The site on the CRISPR-associated endoribonuclease Cas2 from Cyanophyceae posed a mixed chemical problem: its helices carried nonpolar side chains among lysines and arginines, so a binder faced both greasy surface and positive charge. The starting point was a 71-residue helical minibinder. All structures and binding changes described here were computed, not measured in the lab.

Target: MTNKTLYLVCYDIVQDSRRNRVSKLLEAYGCRVQKSVFEILAAKSQYDKLKQKLEKMLNLDEDQLRFYIIPEHSRSKTLILGIQPDFYVDDTAFII

Starting binder: SFRRMARDAEALMETGRRLKAAGDPRSEAMADELREQAIDLIFENYDENEGNPEFARLLEEALRFMRELRQ

Predicted structure:
């Protein structure tokens, strides 16, 4: 019985090479939805491992990265204007 | 050490794909574990291999594998 949480992850990372490495790590866990924004569906253990890796990669003096929780009941209420994704958020299709 | 890391990552990915294809819950749980091992292996070796075109290709293959497992 795996309890997974949907995270919105956004970041502002100063150095280009560090930003690229962080984005590749986030691609390993979830889907890019904006230039610096990912959606990641993860169990607690996966979230803990990801957080640990990010702490080692970031320059904590100048970078910022945020996790926001998207509650399960809110997932289908996401409004997307403009270019539409190949899937609907409300279908619980958290993987691109 | 790149060749060893690449060989190990490719083996993890191959095994993971077969486990996912089996489709039963135990096999899928094991495939998820192999995904985490592949992530650890690749990113523990990232700095040493940054700029290596062969590593870039391995990384993109691994990211594709991760996407396949999430589906």
């Amino acid at each position: 019985m795996t309890n997974k949480t949907l995270y919105l992850v956004c970041y502002d990372i100063v150095q280009d090479s560090r930003r690229n490495r962080v984005s590749k790590l986030l691609e390993a866990y979830g889907c890019r939805v904006q230039k610096s924004v990912f959606e990641i569906l993860a169990a607690k253990s996966q979230y803990d491992k990801l957080k640990q890796k990010l702490e080692k990669m970031l320059n904590l003096d100048e970078d910022q990265l945020r996790f926001y929780i998207i509650p399960e009941h809110s997932r289908s209420k996401t409004l997307i204007l403009g270019i539409q994704p190949d899937f609907y958020v409300d279908d619980t299709a958290f993987i691109i | 050490s790149f060749r060893r890391m690449a060989r190990d990552a490719e083996a993890l990915m191959e095994t993971g794909r077969r486990l996912k294809a089996a489709g039963d819950p135990r096999s899928e749980a094991m495939a998820d574990e192999l995904r985490e091992q592949a992530i650890d292996l690749i990113f523990e070796n990232y700095d040493e291999n940054e700029g290596n075109p062969e590593f870039a290709r391995l990384l993109e293959e691994a990211l594709r594998f991760m996407r396949e497992l999430r589906q």

## Variant 1: S27, A38 and M66

S27→L, A38→L and M66→W together improved predicted binding. Only position 66, on binder helix 3, touched the target, where tryptophan took over methionine's contact with A28. Its broad ring may have covered that small side chain better, although the leucines could also have helped by stabilizing helix 2. All three were carried forward in the current lead.

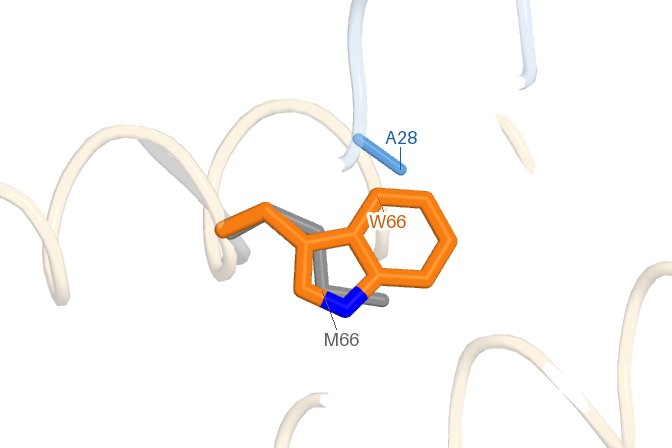
M66→W beside target A28, with the old side chain gray, the new one orange and the target blue. Only one of the repeated predictions is pictured each time, with dashes for its possible hydrogen bonds; the discussion ignores those that don't recur across predictions.

## Variant 2: R17, I39 and F43

R17→Q, I39→V and F43→D reduced predicted binding. On binder helix 2, F43 had rested against target R21, K24, L25 and M57. Aspartate formed salt bridges with target R21 and K53 instead, probably a poor trade for that nonpolar cover. Valine kept target Y29 and K53 but lost A28, while position 17 lay off the interface.

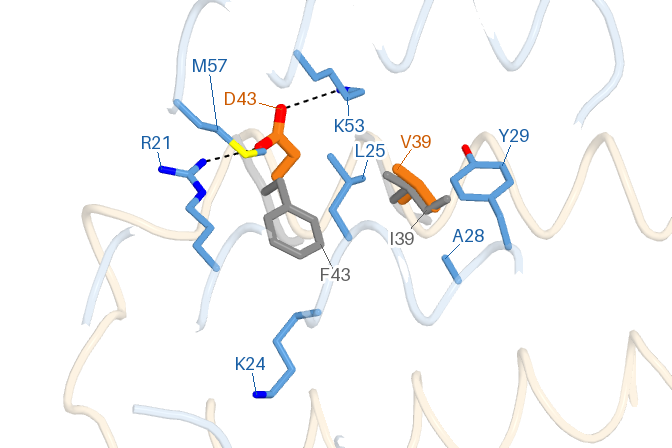
F43→D and I39→V with target R21, K24, L25, A28, Y29, K53 and M57.

## Variant 3: R17 and N45

With R17→Q and N45→F, predicted binding was essentially unchanged. Neither position contacted the target before or after, and a new hydrogen bond from binder Y46 to target N20 brought no net gain. The lead stayed as it was.

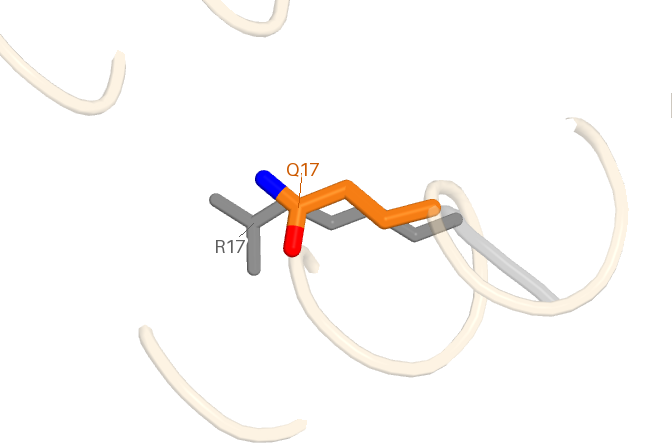
R17→Q, with no target residue near enough to draw.

## Variant 4: T15 and N45

T15→E and N45→F left predicted binding about level, and were not kept. Both sat outside the interface. Polar contacts appeared elsewhere, including a salt bridge between binder E60 and target K24, without apparent benefit.

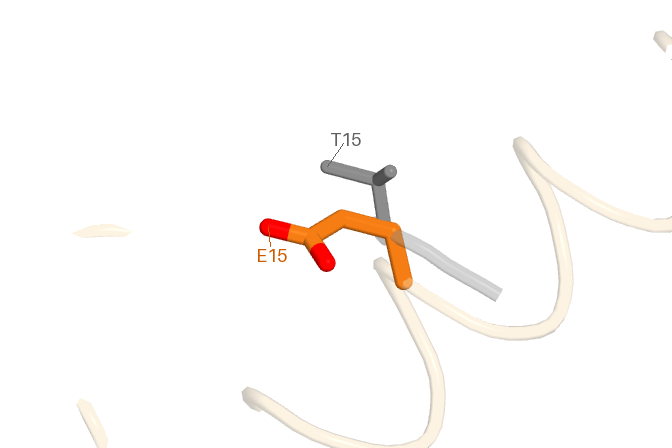
T15→E, with no target residue in range.

## Variant 5: E36, L63 and Q71

E36→Y, L63→W and Q71→N gave a much poorer predicted binder. E36, on helix 2, had hydrogen-bonded to target Y29, touched K49 and paired with K53. Tyrosine lay against target Y29 and Q46 but made neither polar link. Binder W63 added a hydrogen bond to target E27, and N71 lost the contact with target T92. The missing glutamate was a plausible cause, though not an isolated one.

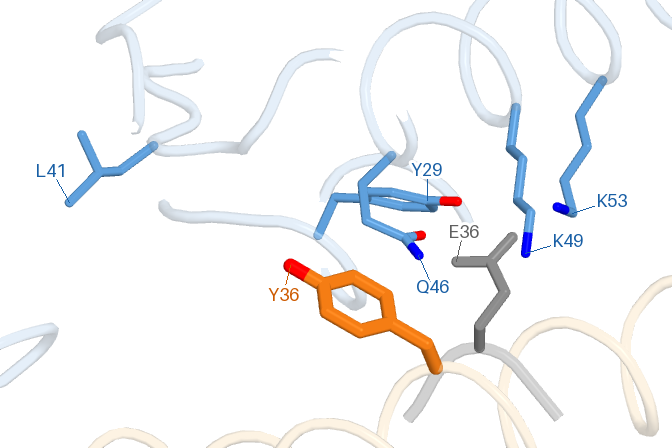
E36→Y among target Y29, L41, Q46, K49 and K53.

## Variant 6: D47 and E50

The pair D47→F and E50→K was predicted to weaken binding greatly. Binder D47, on helix 2, had formed a salt bridge with target R21, whereas phenylalanine found no lasting partner. Loop position 50 only grazed target S17 with either side chain. Both replacements made the binder more positive, which probably suited this basic surface badly.

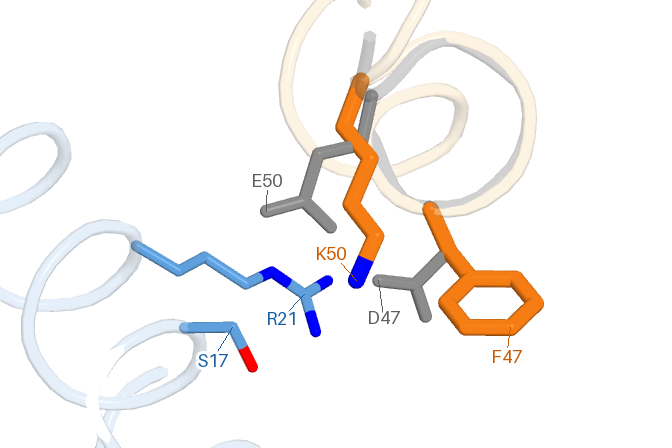
D47→F and E50→K near target S17 and R21.

## Variant 7: E33 and R70

Predicted binding fell with E33→L and R70→N. From binder helix 3, R70 had hydrogen-bonded to the backbone of target E27, A28 and G30 and leaned against Y29 and G30. Asparagine kept only the bond to E27, presumably lacking arginine's reach and spread of donors. Position 33 stayed clear of the target.

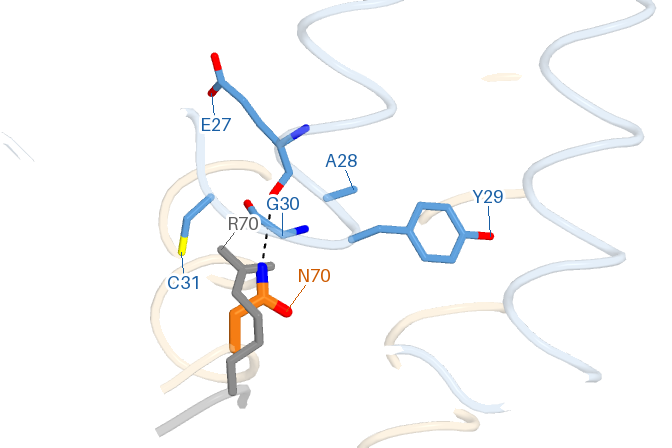
R70→N beside target E27, A28, Y29, G30 and C31.

## Variant 8: E36 and I39

A design with E36→D and I39→L was expected to be a far weaker binder. The shorter aspartate still touched target K49 but lost the links to Y29 and K53. Leucine retained target A28 and Y29 but lost K53, and binder R70 gave up backbone hydrogen bonds. Both replacements preserved chemical class, suggesting that length and branching mattered here.

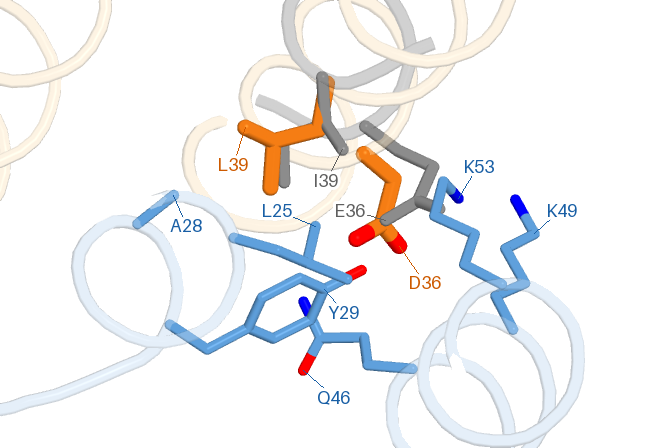
I39→L and E36→D with target L25, A28, Y29, Q46, K49 and K53.

## Variant 9: E50 and R70

E50→Y with R70→Q made a poorer predicted binder. Glutamine merely brushed the target around E27 to C31 and F87, without arginine's backbone hydrogen bonds. Tyrosine lost the faint contact with target S17. As with asparagine, a shorter neutral amide seemed an inadequate substitute at position 70.

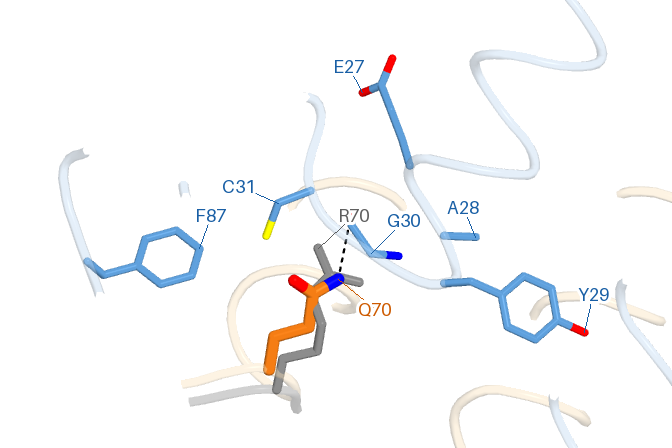
R70→Q near target E27, A28, Y29, G30, C31 and F87.

## Variant 10: D40, L59 and L63

D40→A, L59→N and L63→Q sharply reduced predicted binding, and the binder could not be placed reliably. In the current lead, D40 paired with target K53, while L59 and L63 on helix 3 lay against target K24 and E27. Removing a salt bridge and nonpolar contacts together probably loosened both helices' hold.

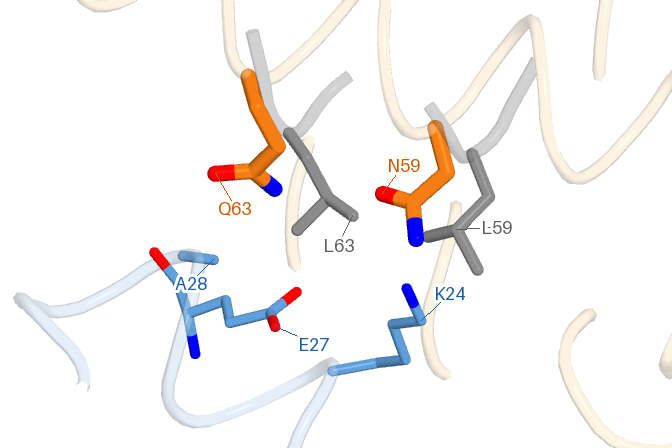
L63→Q and L59→N with target K24, E27 and A28.

## Variant 11: E36 and L63

After E36→K and L63→A, predicted binding was far weaker, with no dependable binding geometry. Lysine would have put positive charge beside target K49 and K53, where glutamate had been complementary. Alanine also removed most of the side chain that had met target E27, so either replacement could have contributed.

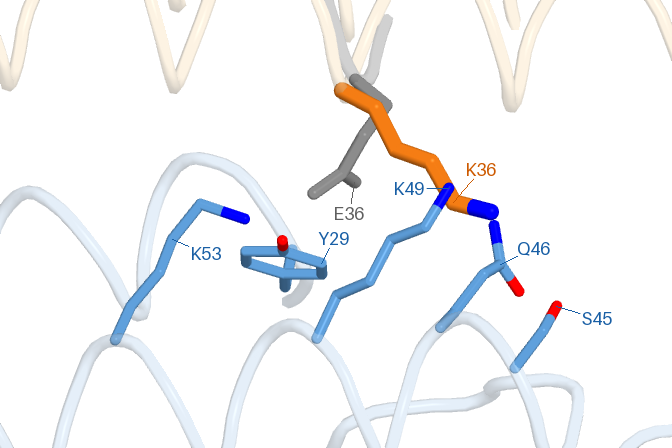
E36→K laid onto the earlier design's pose, with target Y29, S45, Q46, K49 and K53.

## Variant 12: M30, F43 and E50

M30→V, F43→R and E50→R produced a much poorer predicted binder whose position on the target was uncertain. Arginine at 43 replaced the ring covering target L25 and M57 with a charge likely to be repelled by nearby lysines. Binder R50 added more positive charge, while M30 had made no stable contact.

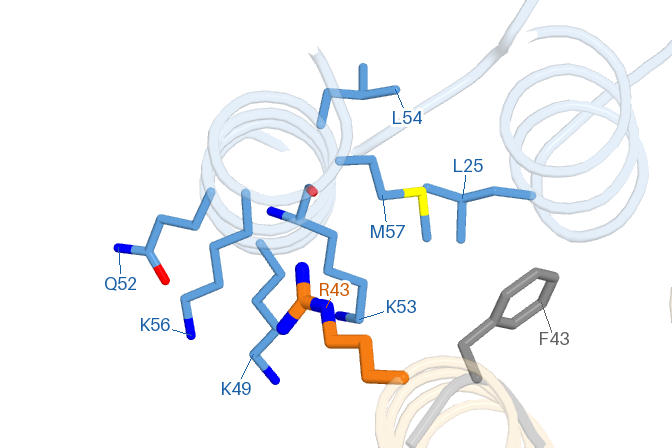
F43→R overlaid on the earlier design's pose, with target L25, K49, Q52, K53, L54, K56 and M57.

## Variant 13: I39 and E50

I39→D and E50→N were predicted to weaken binding severely, leaving no trustworthy placement. Binder I39 had nestled against target A28, Y29 and K53. Burying a carboxylate there would probably be costly, even beside a lysine. Binder E50 had been only marginally in contact.

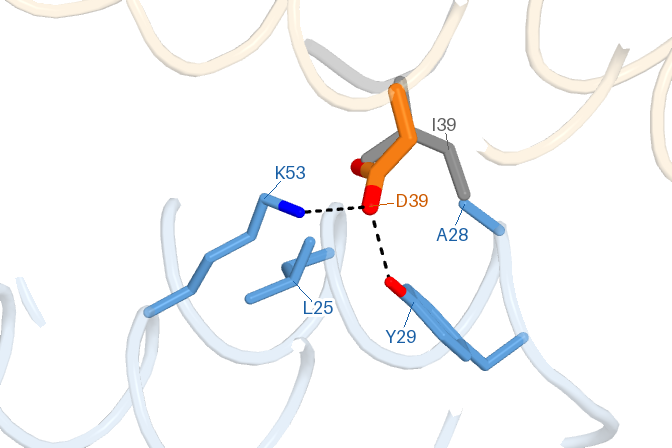
I39→D with target L25, A28, Y29 and K53.

## Variant 14: I39 and L41

I39→V and L41→I improved predicted binding. Valine, smaller but still β-branched, kept target Y29 and K53 and released A28, while binder position 41 remained off the interface. Binder R35 now met Y29 and the A28 backbone, and binder D32 hydrogen-bonded to target Q46. E36 lost target K49 and K53, and R70 lost its bond to A28.

Helix 2 may have settled into a better fit, though neither replacement was tested alone. Both entered the current lead. The result also pointed to F43→D as the likely liability in variant 2.

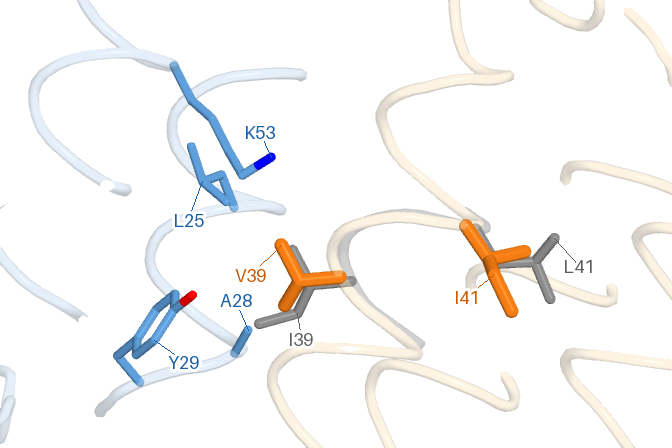
I39→V and L41→I with target L25, A28, Y29 and K53.

## Variant 15: Q37 and F43

Against the new lead, Q37→R and F43→D reduced predicted binding. Aspartate again paired with target R21 and K53 while leaving L25 and M57 uncovered. An added salt bridge from binder D40 to target K49 did not compensate, and binder R37 had no steady partner.

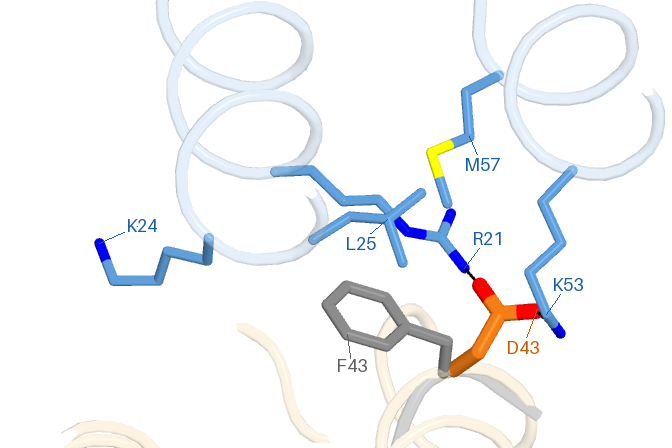
F43→D with target R21, K24, L25, K53 and M57.

## Variant 16: E10 and F43

Combining E10→F with F43→D gave a far poorer predicted binder. Aspartate made the same exchange of nonpolar contacts for salt bridges, and position 10, on helix 1, stayed away from the target. The contacts did not explain why the drop exceeded that of variant 15.

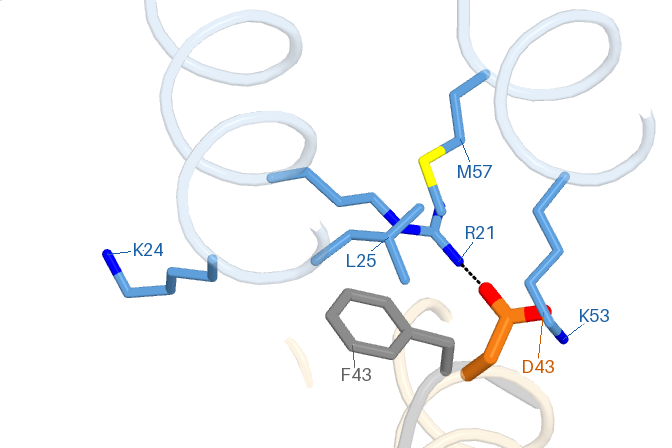
F43→D among target R21, K24, L25, K53 and M57.

## Variant 17: A6 and F43

With A6→P and F43→D, the design was expected to bind much more weakly. Aspartate paired only with target K53, and the ring's contacts were again gone. Proline did not touch the target but may have disturbed binder helix 1, adding to the loss.

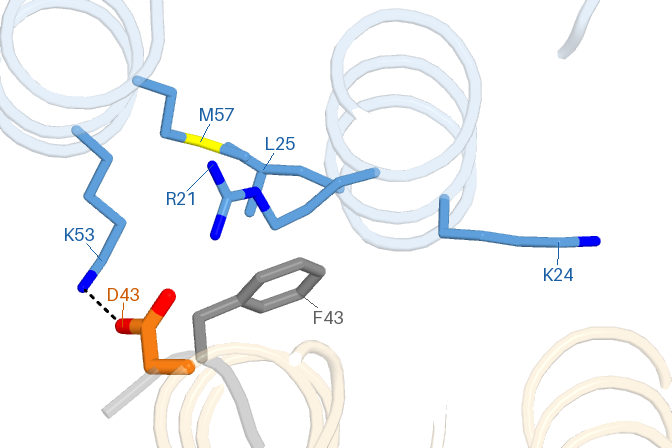
F43→D beside target R21, K24, L25, K53 and M57.

## The final design

Variant 14 was the best overall, carrying S27→L, A38→L, I39→V, L41→I and M66→W. It was a far better predicted binder than the start, with a confidently modelled interface.

Final binder: SFRRMARDAEALMETGRRLKAAGDPRLEAMADELREQLVDIIFENYDENEGNPEFARLLEEALRFWRELRQ

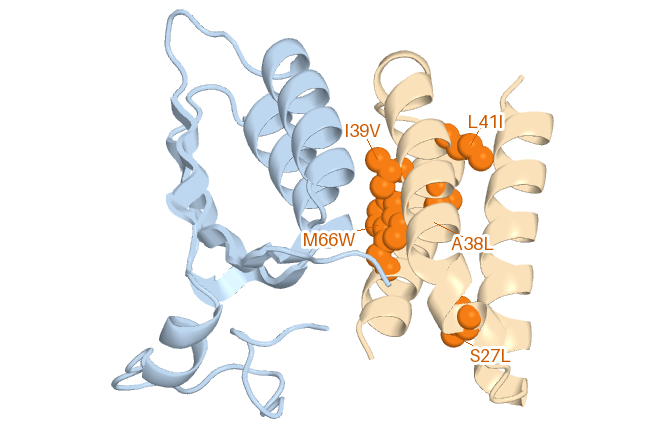
The final complex, with the target pale blue, the binder pale orange and side chains that differ from the start as orange spheres.

## What this target wants

The predictions favored a nonpolar center on binder helix 2: phenylalanine at 43 over target L25 and M57, and a β-branched residue at 39, valine in the best design, against target Y29 and K53. Around it they favored acids, with binder E36 hydrogen-bonding to target Y29 and Q46, D40 pairing with target K53, and D47 with target R21. On helix 3, the preferred set was leucines at 59 and 63 along target K24 and E27, tryptophan at 66 over target A28, and arginine at 70 reaching the target backbone.

Because replacements came in groups, these single-position preferences remained inferences. The predictions argued against charge at 39 or 43, even where it made salt bridges, and against shortening E36 or R70, stripping the helix 3 leucines, or swapping the binder's interface acids for neutral or basic residues.